Biochemist: How does a binder grip a surface where exposed aromatic and aliphatic side chains sit among aspartates? Covering the greasy parts risks burying a charge without a partner.

Structural biologist: That is the problem at this site on a bacterial DUF3846 domain-containing protein. The binder is a 91-residue minibinder that presents a helix and several strands. Every structure and outcome here comes from a prediction model, and nothing is measured.

Biochemist: The target sequence is: MAAETKRLGLIELTGKHLLEGLSRMKAFLIDPAARTVTAYNFYGHQDDIAKAIECSDVHSIRVTSNETLYVDDNGLFNDEKLDHPWELVGYDSPLVGKALLLGCDAAGDIVPSNYERIKEMVFWRTEAEASVMFSWR

The starting binder is: MRIRLRSDDEALALLSRFMKDEERRRASRALVRRYLRKARRYELESIEADPDGKRITIAVVAPNGNRKRLVLRVAEDGRLVISVQRVRRED

Predicted complex (target, then binder):
Amino acid sequence: MAAETKRLGLIELTGKHLLEGLSRMKAFLIDPAARTVTAYNFYGHQDDIAKAIECSDVHSIRVTSNETLYVDDNGLFNDEKLDHPWELVGYDSPLVGKALLLGCDAAGDIVPSNYERIKEMVFWRTEAEASVMFSWR
Amino acid sequence: MRIRLRSDDEALALLSRFMKDEERRRASRALVRRYLRKARRYELESIEADPDGKRITIAVVAPNGNRKRLVLRVAEDGRLVISVQRVRRED
């Protein structure tokens, strides 16, 4: 009992230190099913972006010199994500699935983003448009 | 009738002929190259061009077994248009 309680307390403290070492990063989450672009607290390293946007492989799109948008690299090949296509201003491919906007520094490392204009750069496609763009045969 | 292509470079070259504006052309070529590379990581069945060279169809089998055709087309204004045709795997 005492040893297990002590172990849980140590685990909890260790967890806090790990979270503090992985600094919260302000990001923006694009959710096509909900049709929202919202401020998002990102925890983790670059490898954790795939989890946040619920995909297996991540593709990056340079939005500005300081902002990178991470998208589902396999989205057009995944039937489950094709119902909610969306567009990014200046990007000629349709996009599907969730996306995450983060800042990037001169070294290429991810940093927090305050780029609120991302909300003005995302355009949702209708279900009718989706059925034309991603037709069944 | 569609023409079966043997290489990614051949497909890219065909579409590139109709792309306009140097900056947009670079972005469009990067997208075409990206999707050709991605398609080869799936079970690639074919890459075919329409006779006029303005449309490339990339046929793959997705991990769920369904066939997909990624259609890359250069419109009259020189813009790249991307669409997907889905075909369920026959049981």
């Amino acid at each position: 009992m005492a040893a297990e309680t002590k172990r849980l307390g140590l685990i909890e403290l260790t967890g806090k230190h790990l979270l503090e070492g992985l600094s919260r990063m302000k990001a923006f989450l694009i959710d096509p099913a909900a049709r929202t672009v919202t401020a998002y607290n990102f925890y983790g390293h670059q490898d954790d972006i795939a989890k946040a946007i619920e995909c297996s492989d991540v593709h990056s799109i340079r939005v500005t010199s300081n902002e990178t948008l991470y998208v589902d690299d396999n989205g057009l090949f995944n039937d489950e994500k094709l119902d909610h296509p969306w567009e990014l201003v200046g990007y000629d491919s349709p996009l599907v699935g969730k996306a995450l906007l983060l800042g990037c520094d001169a070294a290429g490392d991810i940093v927090p983003s305050n780029y609120e204009r991302i909300k003005e750069m995302v355009f949702w496609r209708t279900e009718a448009e989706a059925s034309v763009m991603f037709s069944w045969r | 009738m569609r023409i079966r292509l043997r290489s990614d470079d051949e497909a890219l070259a065909l579409l590139s002929r109709f792309m306009k504006d140097e900056e947009r052309r670079r972005a469009s070529r990067a997208l075409v190259r990206r999707y050709l590379r991605k398609a080869r990581r799936y079970e690639l069945e074919s890459i075919e061009a329409d006779p006029d060279g303005k449309r490339i169809t990339i046929a793959v089998v997705a991990p769920n077994g369904n066939r997909k055709r990624l259609v890359l087309r250069v419109a009259e204004d020189g813009r790249l248009v991307i669409s997907v045709q889905r075909v369920r795997r026959e049981d």

Each mutant is compared with the best design so far, initially this one. Does K68R+Q85E weaken the interaction?

Structural biologist: Yes, it is predicted to. Arg68 on the binder's third strand keeps lysine's salt bridge to target Asp79 but loses its contact with target Phe77. Glu85 on the fourth strand adds a salt bridge to target Arg137, while binder Arg34 loses its hydrogen bond to target His59. The new ion pair apparently cannot make up for the losses.

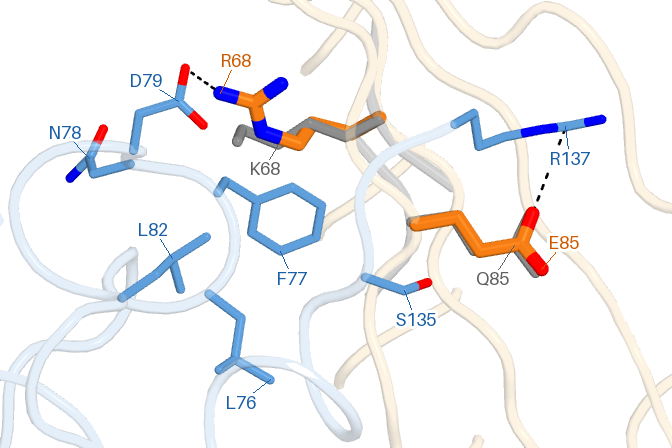
K68R+Q85E near target Phe77, Asp79 and Arg137, with old side chains gray, new ones orange and target residues blue. Here and below, any dashes link polar atoms that lie close in one sampled model; a bond that most other predictions lack is treated as absent in the text.

Biochemist: Does V60I+R86Y show enhanced affinity?

Structural biologist: No, predicted affinity is greatly diminished, and the mutant cannot be placed reliably. Binder Val60, on the second strand, normally touches target Phe77. Binder Arg86, on the fourth, lies against target Leu82, Phe134 and Trp136 and hydrogen-bonds to the target's backbone. Either replacement could be responsible.

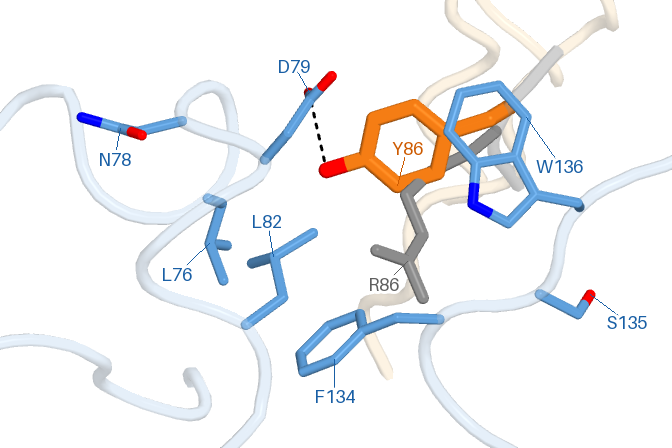
R86Y near target Leu82, Phe134 and Trp136.

Biochemist: Is A62K+I82F+R88K favourable or unfavourable for binding?

Structural biologist: Strongly unfavourable in the model, and the binder sits differently. Its residue 82 leaves target Ser93 and Pro94 for Phe77 and Trp136. Neither new lysine finds a lasting partner, whereas binder Ala62 grazes target Phe77 and Arg88 rests on target Trp136. The larger ring may not fit the original arrangement, but it is not tested alone.

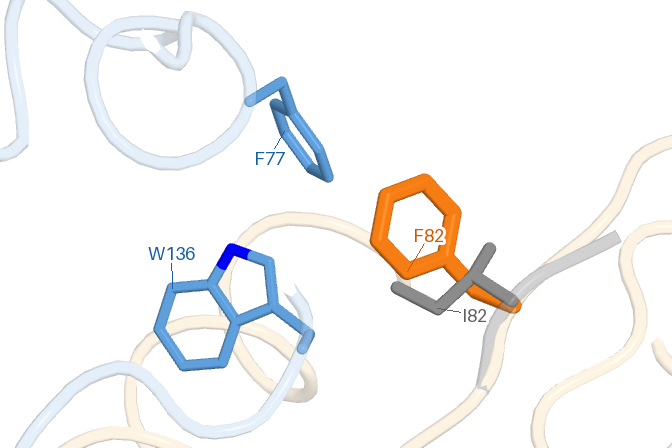
I82F with target Phe77 and Trp136, the old binder superposed on the new pose.

Biochemist: What is the expected outcome of K38G+I82T?

Structural biologist: Probably much poorer binding, with no dependable pose. Lys38, on the binder's second helix, lies against target Phe77, pairs with Asp73 and hydrogen-bonds to Asn74. Glycine removes that side chain and tends to destabilize helices, while threonine shrinks the binder's nonpolar surface facing target Pro94. Both could contribute.

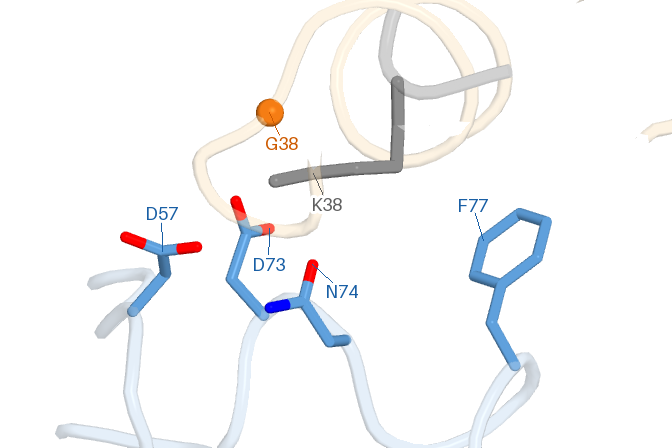
K38G near target Asp73, Asn74 and Phe77, with the mutant superposed on the earlier pose.

Biochemist: Does R24L+Y42F+R86I weaken the interaction?

Structural biologist: Yes, severely, according to the prediction, which leaves the binder's position uncertain. The binder gives up a positive charge near target Asp92, the Tyr42 hydroxyl that can bond to target Asn74, and the long Arg86 side chain. I cannot separate those effects.

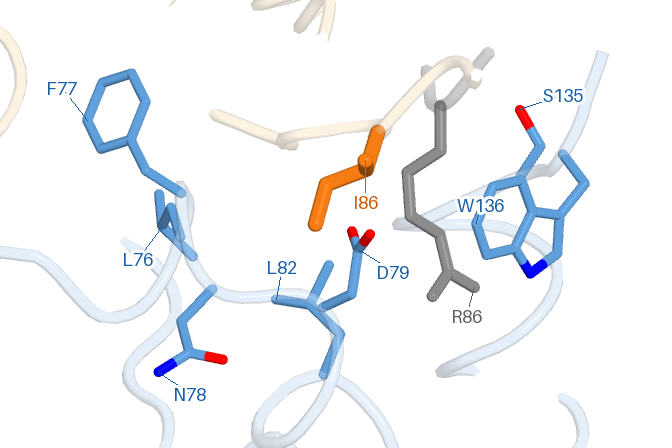
R86I near target Asp79, Leu82 and Trp136, with the mutant superposed on the earlier pose.

Biochemist: Does K68R alone enhance affinity?

Structural biologist: No, computed affinity falls sharply. Arginine keeps both target partners, Phe77 and Asp79, and binder Val84 even gains contact with target Leu76, so the contacts do not explain the drop. The milder loss with K68R+Q85E hints that Glu85 offers some compensation.

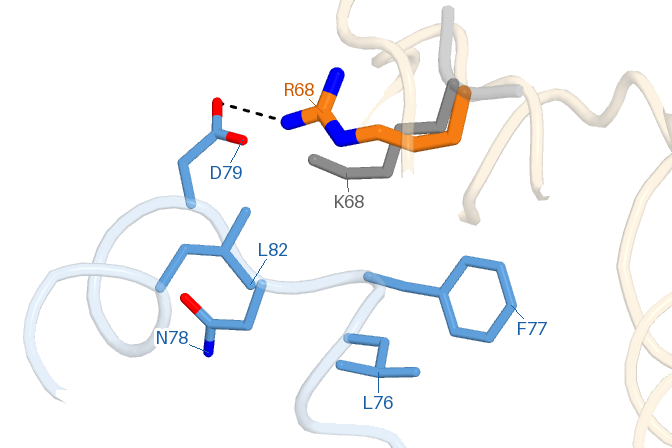
K68R near target Leu76, Phe77 and Asp79.

Biochemist: Is R34K+K68H favourable or unfavourable?

Structural biologist: It is predicted to be very unfavourable. Lys34 on the binder's helix still pairs with target Asp73 but lacks arginine's packing and hydrogen bond with His59. Binder His68, short and mostly neutral, touches target Phe77 without bridging to Asp79. Each loss plausibly matters.

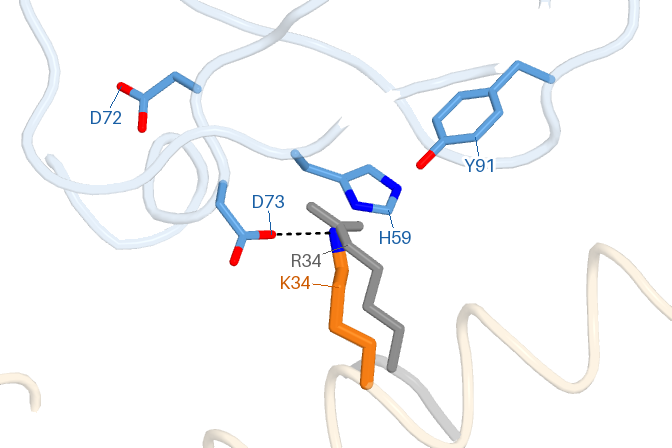
R34K near target His59, Asp72, Asp73 and Tyr91.

Biochemist: What should I expect from K38M?

Structural biologist: Probably improved binding, and it becomes the best design so far. Methionine gives up lysine's salt bridge and hydrogen bond but fits against target Asp73, Asn74 and Phe77. Binder Arg41 now pairs with Asp73 and reaches target Asp57. Binder Arg34 trades its hydrogen bond to target His59 for one to the Asp72 backbone, and binder Tyr42 loses its bond to Asn74. I infer that a flexible nonpolar chain suits the edge of Phe77 while a neighbour satisfies the aspartate.

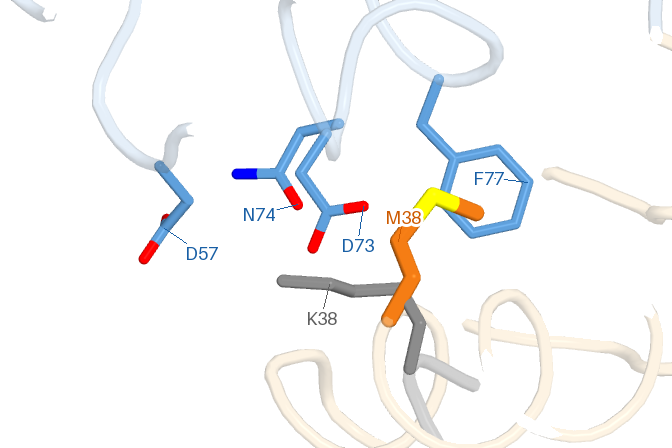
K38M near target Asp57, Asp73, Asn74 and Phe77.

Biochemist: With Met38 in place, does Y35Q+A62L+V87F weaken the interaction?

Structural biologist: No, the modelled interaction is essentially unaffected, and these are not kept. On the binder's helix, Tyr35 contacts target Leu76 and hydrogen-bonds to Ser93, whereas glutamine only brushes them. Binder Leu62 just reaches target Phe77 and Asp79, and Phe87 settles against target Arg137. Binder Arg41 loses its aspartate partners. Gains and losses may cancel.

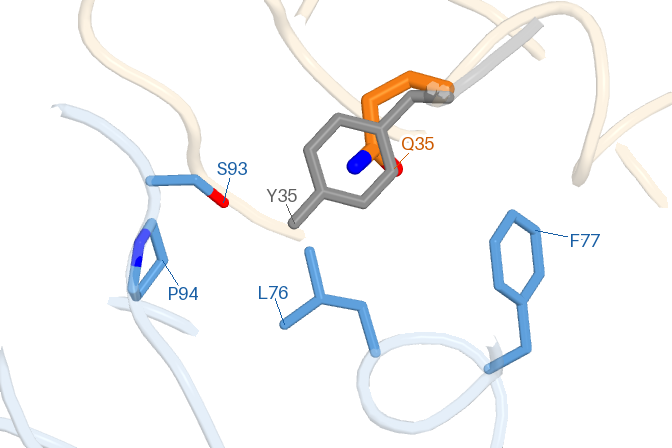
Y35Q near target Leu76, Phe77 and Ser93.

Biochemist: Does K68R enhance affinity in the Met38 background?

Structural biologist: No, it is predicted to be much diminished. The contacts with target Phe77 and Asp79 persist, and binder Tyr35 stops packing against target Ser93. That seems too little to explain so large a decline.

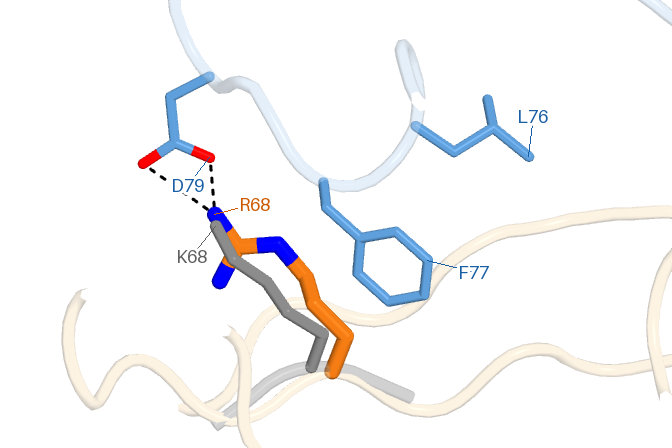
K68R beside target Leu76, Phe77 and Asp79.

Biochemist: Is L31Y+R34Q favourable or unfavourable?

Structural biologist: Highly unfavourable in the prediction, with no trustworthy placement. Binder Leu31 normally nestles against the target loop of Tyr91, Asp92 and Ser93, which tyrosine might crowd. Binder Arg34 links target His59, Asp72, Asp73 and Tyr91, and the shorter, neutral glutamine cannot form its salt bridge. Either could unseat the helix.

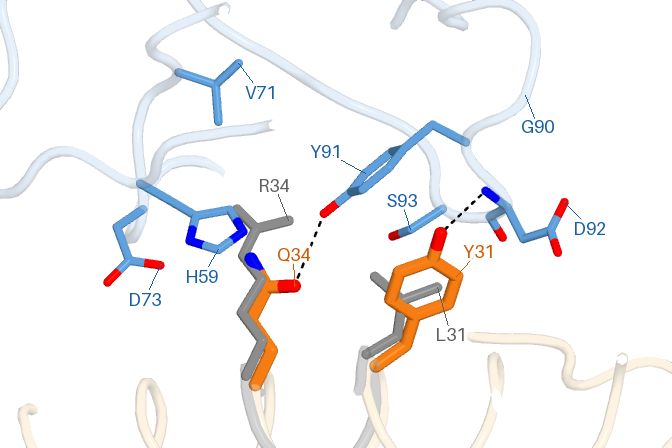
L31Y+R34Q near target His59, Asp73, Tyr91 and Asp92.

Biochemist: What is the expected outcome of A39L+A62L+R69N?

Structural biologist: Probably stronger binding, so all three carry forward. Leu39 from the binder's helix and Leu62 from its second strand both press against target Phe77, which the alanines hardly reach. Asn69 removes a binder positive charge near target Arg137. Binder Val84 also joins Phe77, and Tyr42 regains its hydrogen bond to target Asn74. Fuller burial of the ring and less repulsion are both reasonable explanations, though no replacement is isolated.

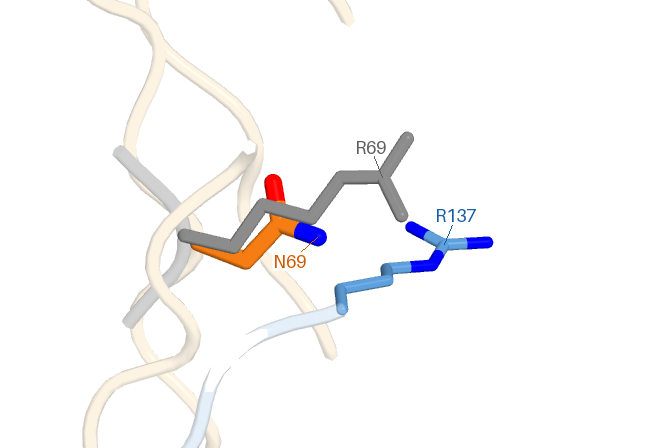
R69N near target Arg137.

Biochemist: Does K68R weaken the interaction with those leucines present?

Structural biologist: No, predicted binding is about the same, and lysine stays. Arginine again contacts target Phe77 and Asp79, while binder Arg86 gains packing against target Phe134. Perhaps this interface tolerates the swap better, but the contacts do not show why.

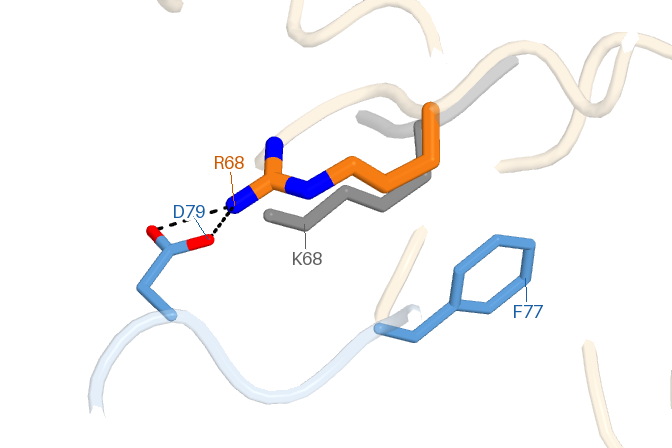
K68R with target Phe77 and Asp79.

Biochemist: Does L31I+V87F show enhanced affinity?

Structural biologist: Yes, the model predicts an enhancement, making this the best design so far. Binder Ile31 keeps target Tyr91 and Asp92 but releases Ser93. In the loop after the binder's fourth strand, Phe87 lies against target Arg137, which valine only skims. Nearby, binder Gln85 gains a hydrogen bond to Arg137, and binder Arg86 a salt bridge to target Asp79. An aromatic face suits arginine, but Phe87 also appears in the neutral Y35Q+A62L+V87F mutant, so the credit belongs to the pair.

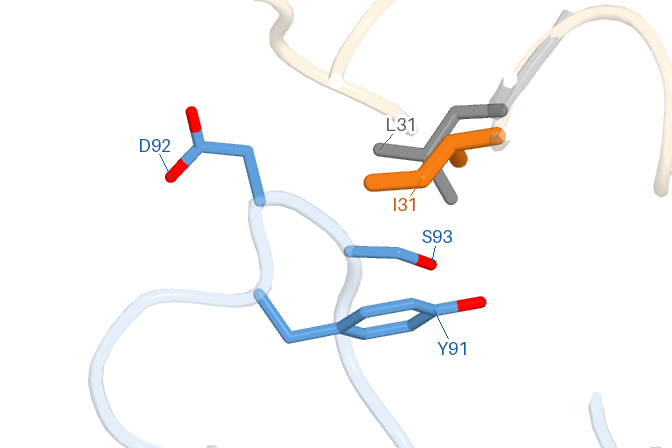
L31I near target Tyr91, Asp92 and Ser93.

Biochemist: Is R86F favourable or unfavourable?

Structural biologist: Unfavourable, by prediction. Phenylalanine preserves the packing with target Leu82, Phe134 and Trp136, and the main-chain bonds to Ser135 and Arg137. It loses the salt bridge to Asp79 and the hydrogen bond to the Phe134 backbone. Arginine's polar tip therefore seems to matter, which also fits the mutants containing tyrosine or isoleucine here.

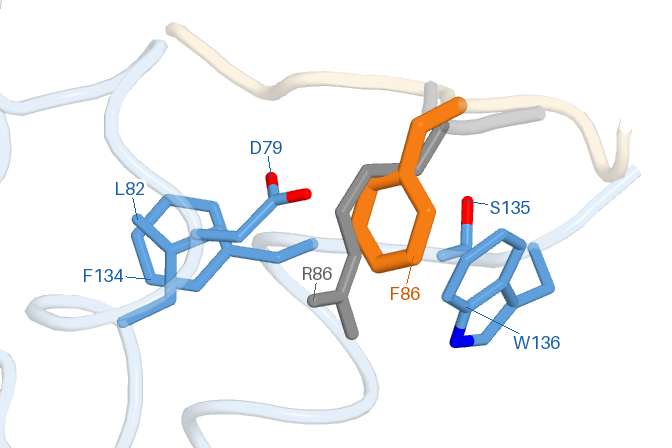
R86F near target Asp79, Leu82, Phe134 and Trp136.

Biochemist: What should I expect from Y42Q+L62M?

Structural biologist: Probably diminished binding. Binder Met62 still touches target Phe77, but Gln42, in the loop after the helix, keeps neither tyrosine's contact with that ring nor its hydrogen bond to target Asn74. Binder Arg41 also lets go of target Asp57, and Arg34 of the Asp72 backbone. I suspect the lost tyrosine, without being able to clear methionine.

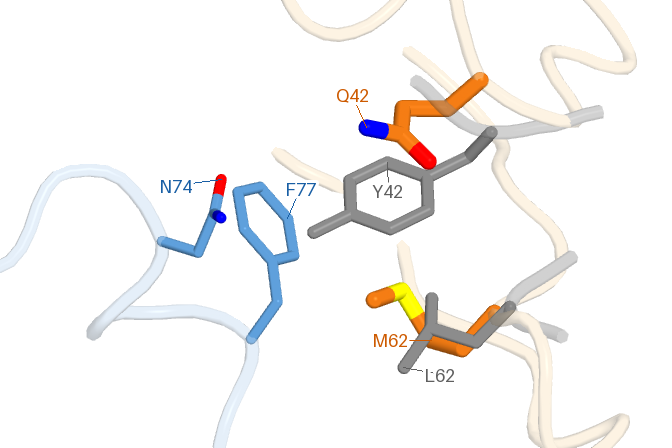
Y42Q+L62M near target Asn74 and Phe77.

Biochemist: Does K68E weaken the interaction?

Structural biologist: Yes, it is predicted to weaken it greatly. Glutamate holds neither target Phe77 nor Asp79, and the aspartate probably repels it. The binder's fourth strand suffers too, as Ser83, Gln85 and Arg86 lose contacts with target Met133, Arg137 and Phe134, respectively.

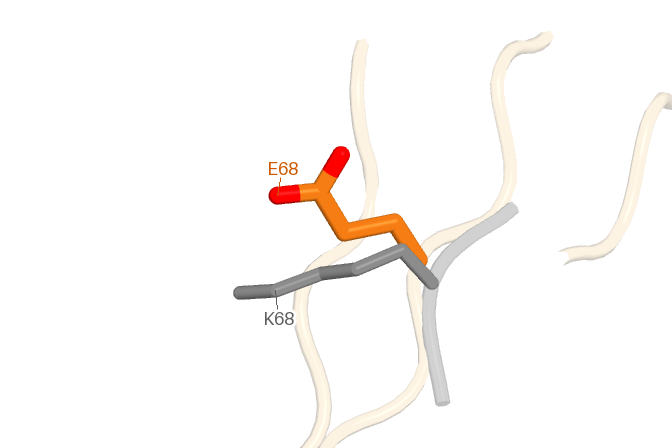
K68E, with the old binder superposed on the new pose.

Biochemist: Which design is best overall?

Structural biologist: The one carrying L31I+K38M+A39L+A62L+R69N+V87F. It is predicted to bind far better than the start, with a confidently modelled interface.

Its sequence is: MRIRLRSDDEALALLSRFMKDEERRRASRAIVRRYLRMLRRYELESIEADPDGKRITIAVVLPNGNRKNLVLRVAEDGRLVISVQRFRRED

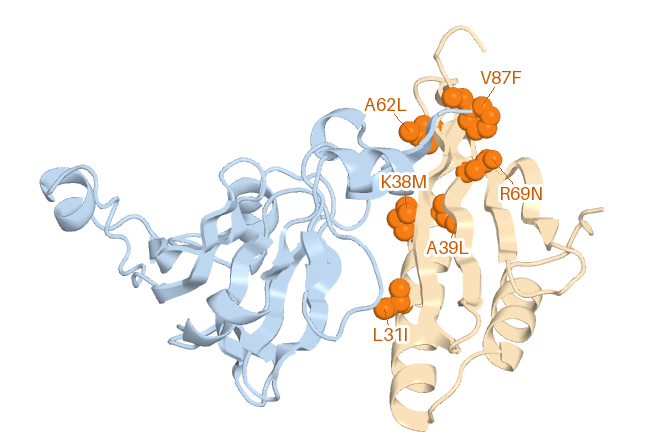
The final complex, with the target pale blue, the binder pale orange and side chains that differ from the start as orange spheres.

Biochemist: What does this target want from a binder?

Structural biologist: The predictions favour a nonpolar enclosure for target Phe77, here built from binder Met38, Leu39, Val60, Leu62, Leu70 and Val84, with Tyr42 adding a ring and a hydrogen bond to target Asn74. Around it they favour long positive side chains: binder Arg34 and Arg41 for target Asp73, and Lys68 and Arg86 for target Asp79. Binder residues 84 and 86 pair through their backbones with the target segment from Met133 to Arg137. An aliphatic residue at binder position 31 suits the target's Tyr91 loop, and a neutral 69 and aromatic 87 appear to suit target Arg137, although that evidence comes from combined replacements.

The predictions argue against glutamate at binder position 68, where even arginine is at best neutral, and against a purely hydrophobic residue at 86. Less certainly, they discourage shortening Arg34, removing Tyr42, putting glycine at 38, or placing bulky rings at 31 and 82.